# Editing a minibinder against an Acidithiobacillus protein

A tryptophan, with a broad ring that can both support nonpolar side chains and donate a hydrogen bond, is the landmark of this largely helical binding site. It belongs to the target, a conserved domain protein from Acidithiobacillus, of which the sequence shown may be a single domain.

Target sequence: MPTLDNPAIRTPTAAMLAGVTTRSILRWIEDGTMTGEQCAGRRGATDVVWKVALDSLKGRIPLTLDEQIVQHIIHADEGDPAAKNALGLSFYAAGQYSIAAGWFEAAARQGHVDAMDWLGNCYLKGQGVSRDKALGLKWLSEAAAHGHAVAQHRVDALLPG

The starting design is a minibinder of 93 residues: SSKKEQIEVLKKLIKLFEEAVEELEKRNIEKTEEIIKEIKEEVKKLNDSYRKIKRKANSAVKLFKPDSEESILSNKELFKDFVEMIKERLKKD

The two are predicted to dock like this:
Amino acid sequence: MPTLDNPAIRTPTAAMLAGVTTRSILRWIEDGTMTGEQCAGRRGATDVVWKVALDSLKGRIPLTLDEQIVQHIIHADEGDPAAKNALGLSFYAAGQYSIAAGWFEAAARQGHVDAMDWLGNCYLKGQGVSRDKALGLKWLSEAAAHGHAVAQHRVDALLPG
Amino acid sequence: SSKKEQIEVLKKLIKLFEEAVEELEKRNIEKTEEIIKEIKEEVKKLNDSYRKIKRKANSAVKLFKPDSEESILSNKELFKDFVEMIKERLKKD
Repeated sequence: MPTLDNPAIRTPTAAMLAGVTTRSILRWIEDGTMTGEQCAGRRGATDVVWKVALDSLKGRIPLTLDEQIVQHIIHADEGDPAAKNALGLSFYAAGQYSIAAGWFEAAARQGHVDAMDWLGNCYLKGQGVSRDKALGLKWLSEAAAHGHAVAQHRVDALLPG
Repeated sequence: SSKKEQIEVLKKLIKLFEEAVEELEKRNIEKTEEIIKEIKEEVKKLNDSYRKIKRKANSAVKLFKPDSEESILSNKELFKDFVEMIKERLKKD
């Protein structure tokens, strides 16, 4: 049973936290390695989704969880791009760049401007992603177009003259 | 100023920015602000040969805003990027 003390999250969120595929999450539920439950989706009983008990996932998350991070996980699972960016920062600060870049991308695709800057930085430096200067510049330019001053600084540093 | 004097300014800027990163990691904001004041004065000594570096240094310190964990991380990354830029320039000079 999901509770505030042991929240349950959807398999895509679980996969992103553990740095694996949703297929891996589902396989672990099926073989009993991880605790999961089927829940009705937003469209009722015919729209079934899997949820994972966070406590059973914790050992596979390469980040020490505190109450604040757990709240960010819950809100990110609910679709909040600010919470997704906050998770990206927590993983980034912990040196988990691949997982961090995934969270920044999820937030950036929802229009979160700070996440665009961080994701662009990840591509410029090859942190958690293959280094890609063109893609990094594209994300930084989009952040700069929304008034992000640090992203504008990074764009200016990359352009000739 | 001579090219030799300009190189010494660049070396001092590396040291100051590296010290600023260290103090930011410790969350010593007051000390970091003191270092930034020294950076601003040192940047004024750069001549037109280093115009791009001068602009980037001034921009990096202008963007200094240690009001959240996100901004502290962002400021540290900017300062580190600037240090690497100067080090690459010094290899060519």

All structures and binding outcomes here are computed, not measured. Each variant is made from, and compared with, the best design so far, called the parent.

## Variant 1: L63V

Problem: Binder L63, in helix 3, rests against target A149, V150 and H153. What happens when it becomes valine?

Solution: The variant is predicted to bind worse. V63 reaches only A149, and binder L78 loses target V150 and R154, although binder K56 gains a hydrogen bond to the backbone of target A157. Valine is probably too short to cover this patch.

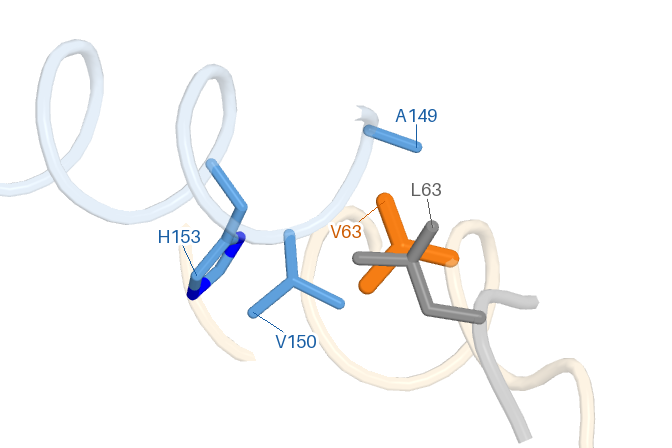
L63V is shown beside target A149, V150 and H153, with the old side chain gray, the new one orange and target residues blue. The close-ups each come from a single predicted structure, whose polar contacts are dashed; the text follows the consensus of the predictions, so the two can differ.

## Variant 2: L73F

Problem: Binder L73, in helix 4, lies against target A93 and W118. How does phenylalanine fare there?

Solution: It is predicted to be very harmful. The binder can no longer be placed reliably on the target, so its contacts are unknown. A rigid ring may fit poorly in the space that leucine fills.

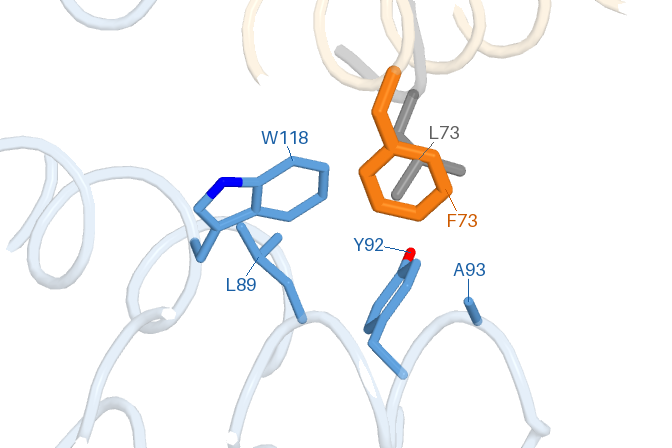
L73F is shown with target L89, Y92, A93 and W118.

## Variant 3: S59N, A60H, L63V and L78V

Problem: Binder S59 hydrogen-bonds to target H153, which binder A60 only grazes. Binder L63 covers target A149, V150 and H153, while binder L78 meets V150, H153 and R154. What do these edits do together?

Solution: By the model, the variant is far less likely to bind, and no dependable complex emerges. Reshaping so much of the surface around H153 may spoil the fit. L63V is unfavorable alone, but the share of each edit here is unknown.

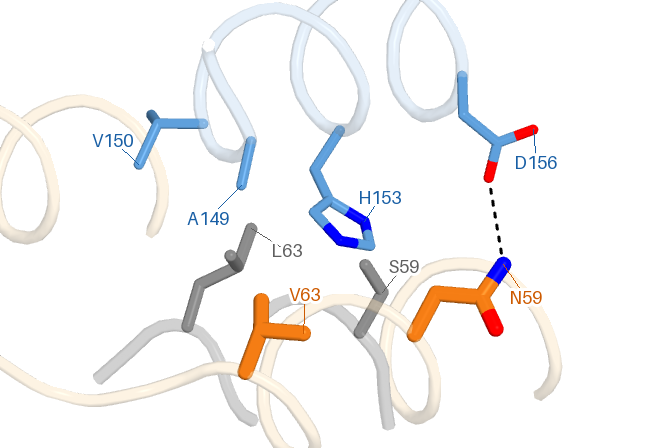
L63V and S59N appear beside target A149, V150, H153 and D156.

## Variant 4: S59D

Problem: Binder S59, in helix 3, forms a hydrogen bond with target H153. What is the effect of aspartate?

Solution: A weaker binder is expected. D59 touches H153 without the hydrogen bond. Elsewhere, binder L78 loses target R154, while binder E77 gains contact with target W118. The small serine hydroxyl seems better placed to pair with the histidine than a carboxylate is.

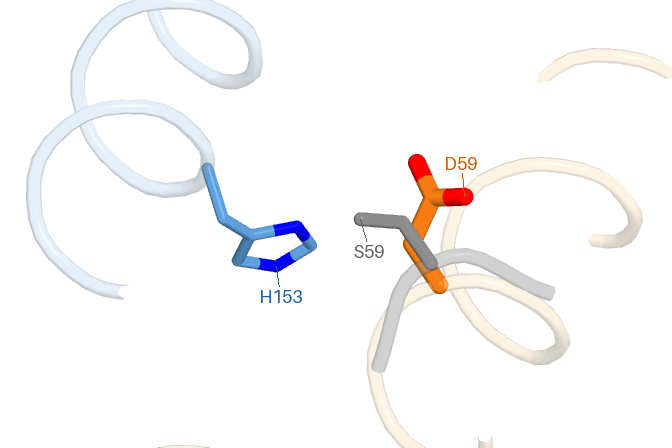
S59D is shown next to target H153.

## Variant 5: L73Y

Problem: Tyrosine replaces binder L73, which touches target A93 and W118. How does the variant compare with the parent?

Solution: It is predicted to bind worse. Y73 keeps those neighbors and adds target L89, but binder L78 loses target R154. Taken with L73F, this suggests that an aromatic ring here disturbs the seating of helix 4. The contacts do not explain why tyrosine costs less than phenylalanine.

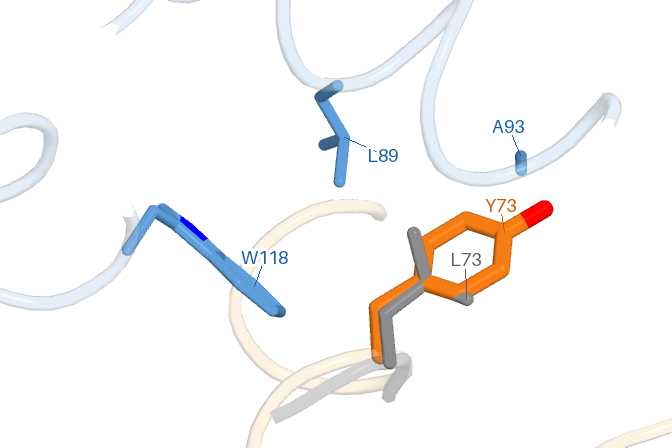
L73Y appears with target L89, A93 and W118.

## Variant 6: E70M

Problem: Binder E70, in helix 4, hydrogen-bonds to target N85 and W118 and lies against L89, W118 and the similarly charged D114. What follows from a change to methionine?

Solution: The variant is expected to be a much weaker binder, with no trustworthy placement on the target. Methionine removes the like charge, but losing the carboxylate's hydrogen bonds probably outweighs any relief.

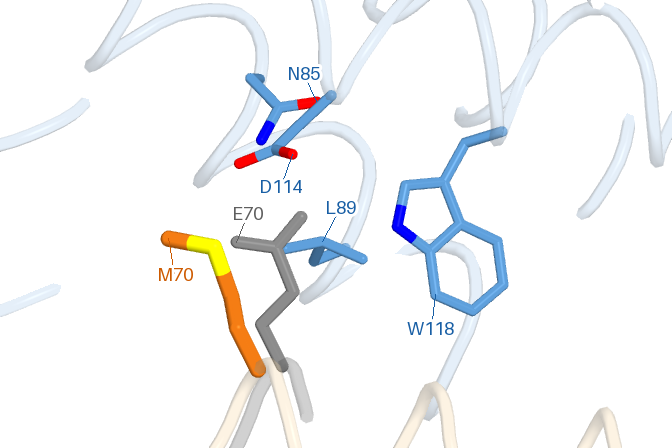
E70M is shown among target N85, L89, D114 and W118.

## Variant 7: E70F

Problem: Binder E70, the hydrogen-bond partner of target N85 and W118, becomes phenylalanine. What does a ring do here?

Solution: This variant is predicted to bind far worse, and its position on the target is uncertain. As with methionine, nonpolar bulk appears to be a poor substitute for oxygens that accept hydrogen bonds.

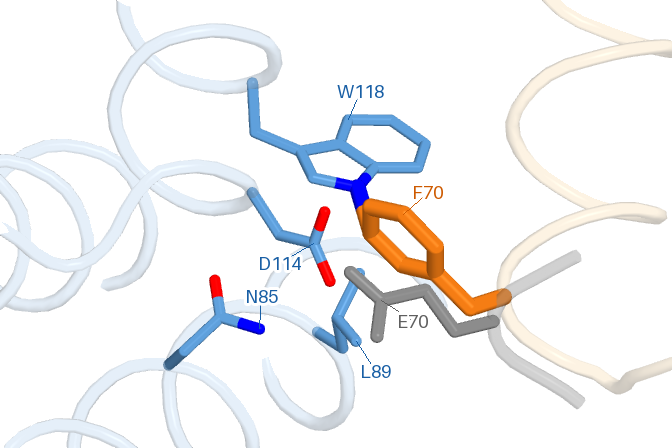
E70F is drawn with target N85, L89, D114 and W118.

## Variant 8: L78T

Problem: Binder L78, in helix 4, sits against target V150, H153 and R154. How does threonine compare?

Solution: The edit is predicted to be harmful. T78 only skims V150 and H153 and misses R154, though binder E77 picks up target W118. The shorter, more polar side chain likely leaves this surface poorly covered.

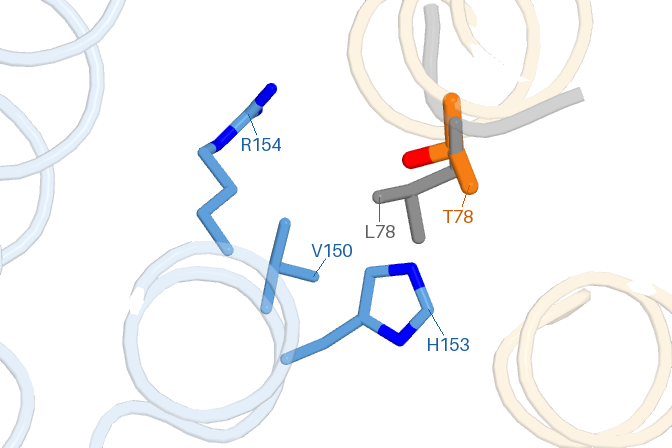
L78T appears beside target V150, H153 and R154.

## Variant 9: A60V

Problem: Binder A60, in helix 3, makes only glancing contact with target H153. What happens with valine?

Solution: The variant is predicted to bind better and replaces the starting design as the parent. V60 still only brushes H153, so the contacts do not explain the gain. A little more nonpolar surface near the histidine may help.

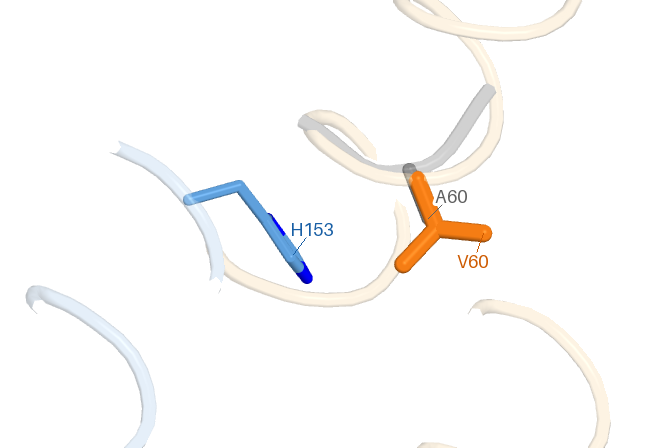
A60V is shown next to target H153.

## Variant 10: K56N

Problem: In this parent, binder K56 of helix 3 leans on target A157 and hydrogen-bonds to its backbone. What is the effect of asparagine?

Solution: A stronger binder is expected, and K56N is carried forward with A60V. N56 touches target H153 and A157 only lightly, and binder L73 loses target A93. These contacts offer no explanation, though a shorter side chain may give up less freedom on binding.

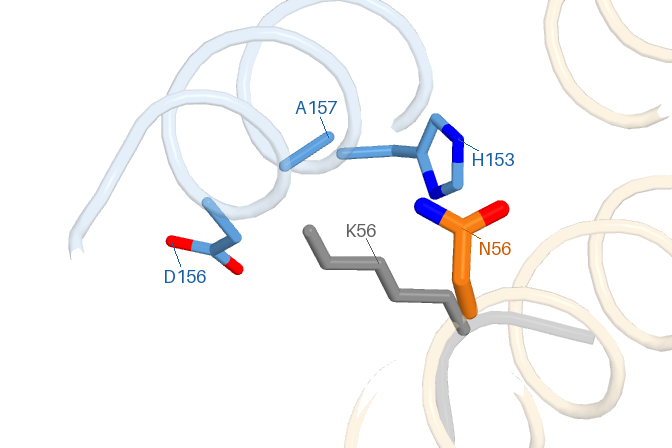
K56N is drawn with target H153, D156 and A157.

## Variant 11: V61I

Problem: Binder V61, in helix 3, has no lasting contact with the target. What does isoleucine change?

Solution: The edit is predicted to be harmless but brings no gain, so the parent stays. I61 also stays off the target, which may be why it matters little. Binder K52 loses its hydrogen bond to the backbone of target L159 at no evident cost.

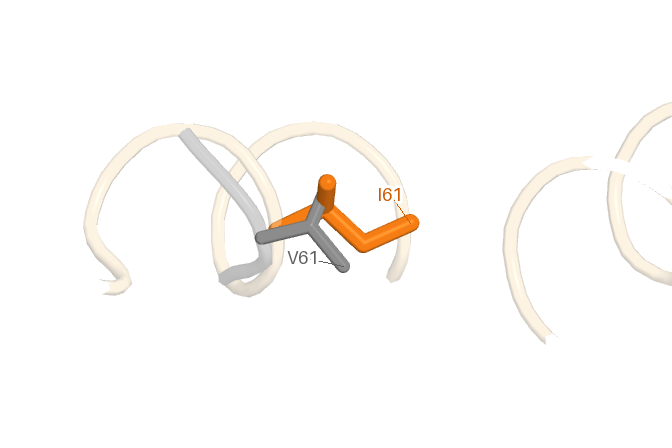
V61I is shown with no target residue near enough to draw.

## Variant 12: E70F

Problem: With A60V and K56N in place, binder E70 still hydrogen-bonds to target N85 and W118 and touches L89 and D114. How does phenylalanine fare in this parent?

Solution: The variant is less likely to bind, by the model. F70 lies against target A86 and L89, the hydrogen bonds are gone, and binder S74 loses target W118. The new nonpolar contact apparently cannot make up for those losses.

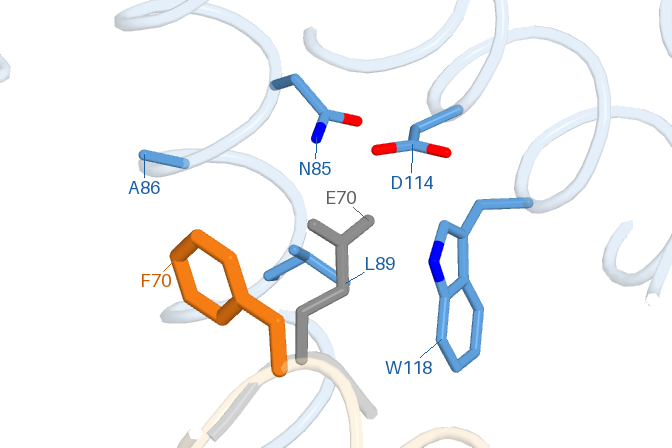
E70F appears among target N85, A86, L89, D114 and W118.

## Variant 13: S74K

Problem: Binder S74, in helix 4, rests on target W118. What follows when it becomes lysine?

Solution: The variant is predicted to bind about as well as the parent, which is retained. K74 forms salt bridges with target D114 and D117, hydrogen-bonds to H148, and touches W118 and V150. The cost of ordering a lysine and stripping water from these charges may cancel the benefit.

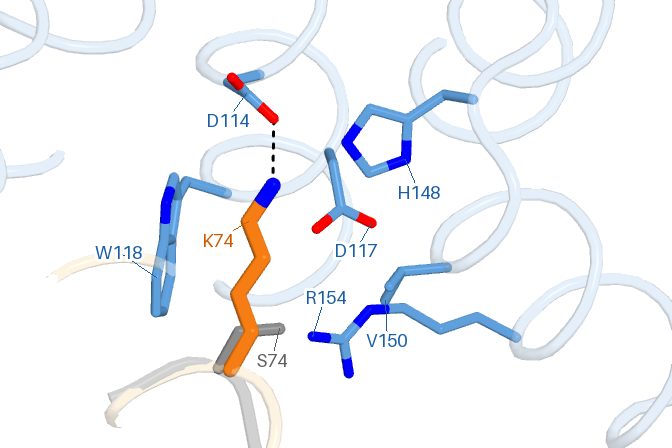
S74K is shown with target D114, D117, W118, H148, V150 and R154.

## Variant 14: K52V, L63M, E70S and L73I

Problem: Binder K52 hydrogen-bonds to the backbone of target L159, and binder L63 covers target A149, V150 and H153. Binder E70 hydrogen-bonds to target N85 and W118, while binder L73 now meets target Y92 and W118. What is the combined effect of the edits?

Solution: A far weaker binder is expected, and the model finds no reliable arrangement of the complex. Losing E70 is a plausible cause, given the other edits at that position, but none of these changes is tested alone.

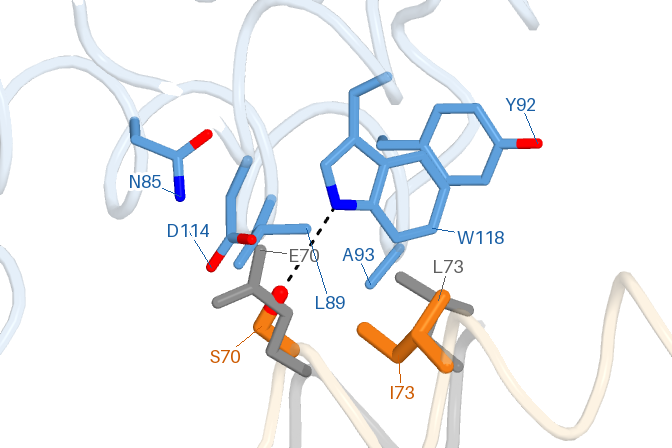
E70S and L73I appear with target N85, L89, Y92, A93, D114 and W118.

## Variant 15: E70Y

Problem: Tyrosine brings a ring and a hydroxyl to the place where binder E70 hydrogen-bonds to target N85 and W118. How does it compare?

Solution: The edit is predicted to be harmful. Like F70, Y70 settles against target A86 and L89 without the hydrogen bonds, and binder S74 loses target W118. The rigid ring probably cannot put its hydroxyl where the glutamate oxygens sit.

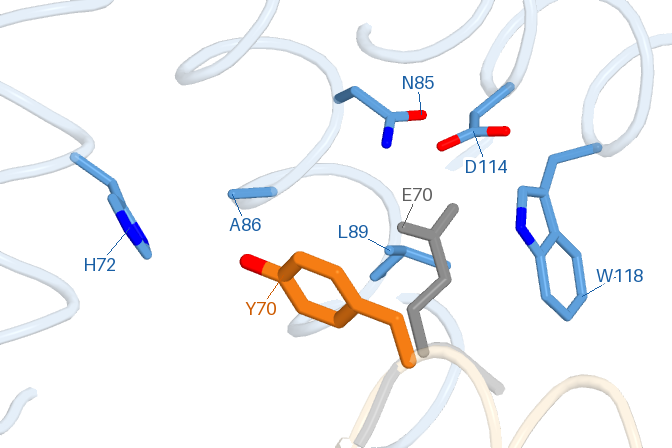
E70Y is drawn with target H72, N85, A86, L89, D114 and W118.

## Variant 16: S1M

Problem: Binder S1, in the loop that begins the chain, makes no consistent target contact. What happens with methionine?

Solution: By the model, the variant is about as likely to bind, and the parent stays. M1 finds no steady partner on the target either, presumably because this end lies outside the interface.

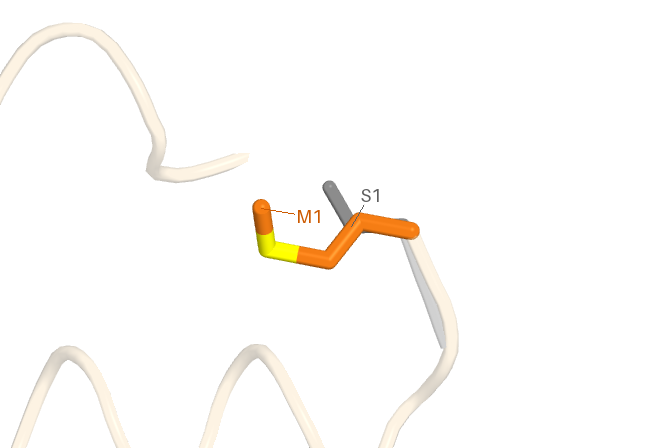
S1M is shown with no target residue within drawing range.

## Variant 17: P66V, F79Y, F82M and M85E

Problem: Binder P66 lies in a loop, and binder F79, F82 and M85 lie in helix 4. None is in steady contact with the target. What do the edits do together?

Solution: They are predicted to be helpful, and all are kept. The new residues also lack steady target contacts. However, binder R55 now lies against target L159 and hydrogen-bonds to the backbones of D156 and L159 instead of G161, while binder K52 loses its bond to L159. The edits may adjust how the binder's helices sit together, but no single one can be credited.

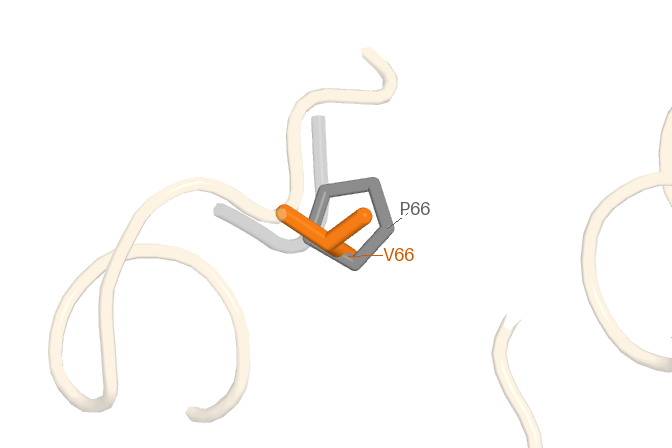
P66V is shown with no target residue close enough to appear.

## The resulting design

The best design carries A60V, K56N, P66V, F79Y, F82M and M85E, and is predicted to bind far better than the start.

Final sequence: SSKKEQIEVLKKLIKLFEEAVEELEKRNIEKTEEIIKEIKEEVKKLNDSYRKIKRNANSVVKLFKVDSEESILSNKELYKDMVEEIKERLKKD

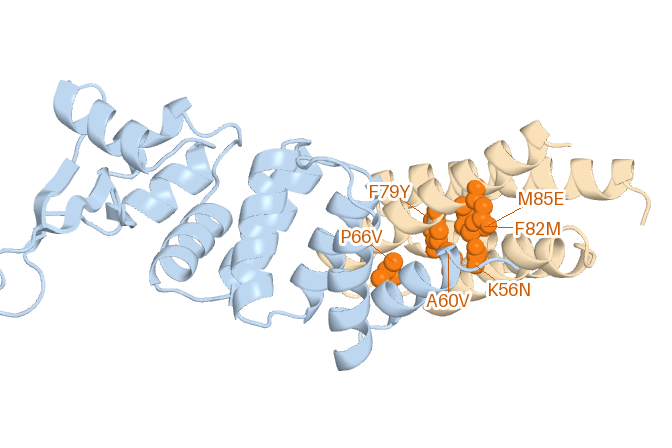
The whole final complex is shown with the target pale blue, the binder pale orange and side chains that differ from the start as orange spheres.

## What this target wants from a binder

Around target W118, the predictions favor glutamate at binder position 70, accepting a hydrogen bond from the tryptophan despite the nearby target D114. They also favor leucine over an aromatic ring at position 73, while position 74 takes serine or lysine. In the final model, binder E77 and D81 form salt bridges with target K125, and D81 also pairs with target R154, although no edit tests these acids.

Around target V150 and H153, the predictions favor the reach of leucine at binder positions 63 and 78, a hydrogen-bonding serine at 59 and valine at 60. Toward the target's C-terminus, they prefer asparagine to lysine at binder position 56, and binder R51, R55 and N56 all hydrogen-bond to the target backbone in the final model.

The edits to avoid, by these predictions, are methionine or aromatic rings at binder position 70, rings at 73, shorter side chains at 63 or 78, and aspartate at 59. Added contacts alone do not ensure better predicted binding, and edits away from the interface can improve it.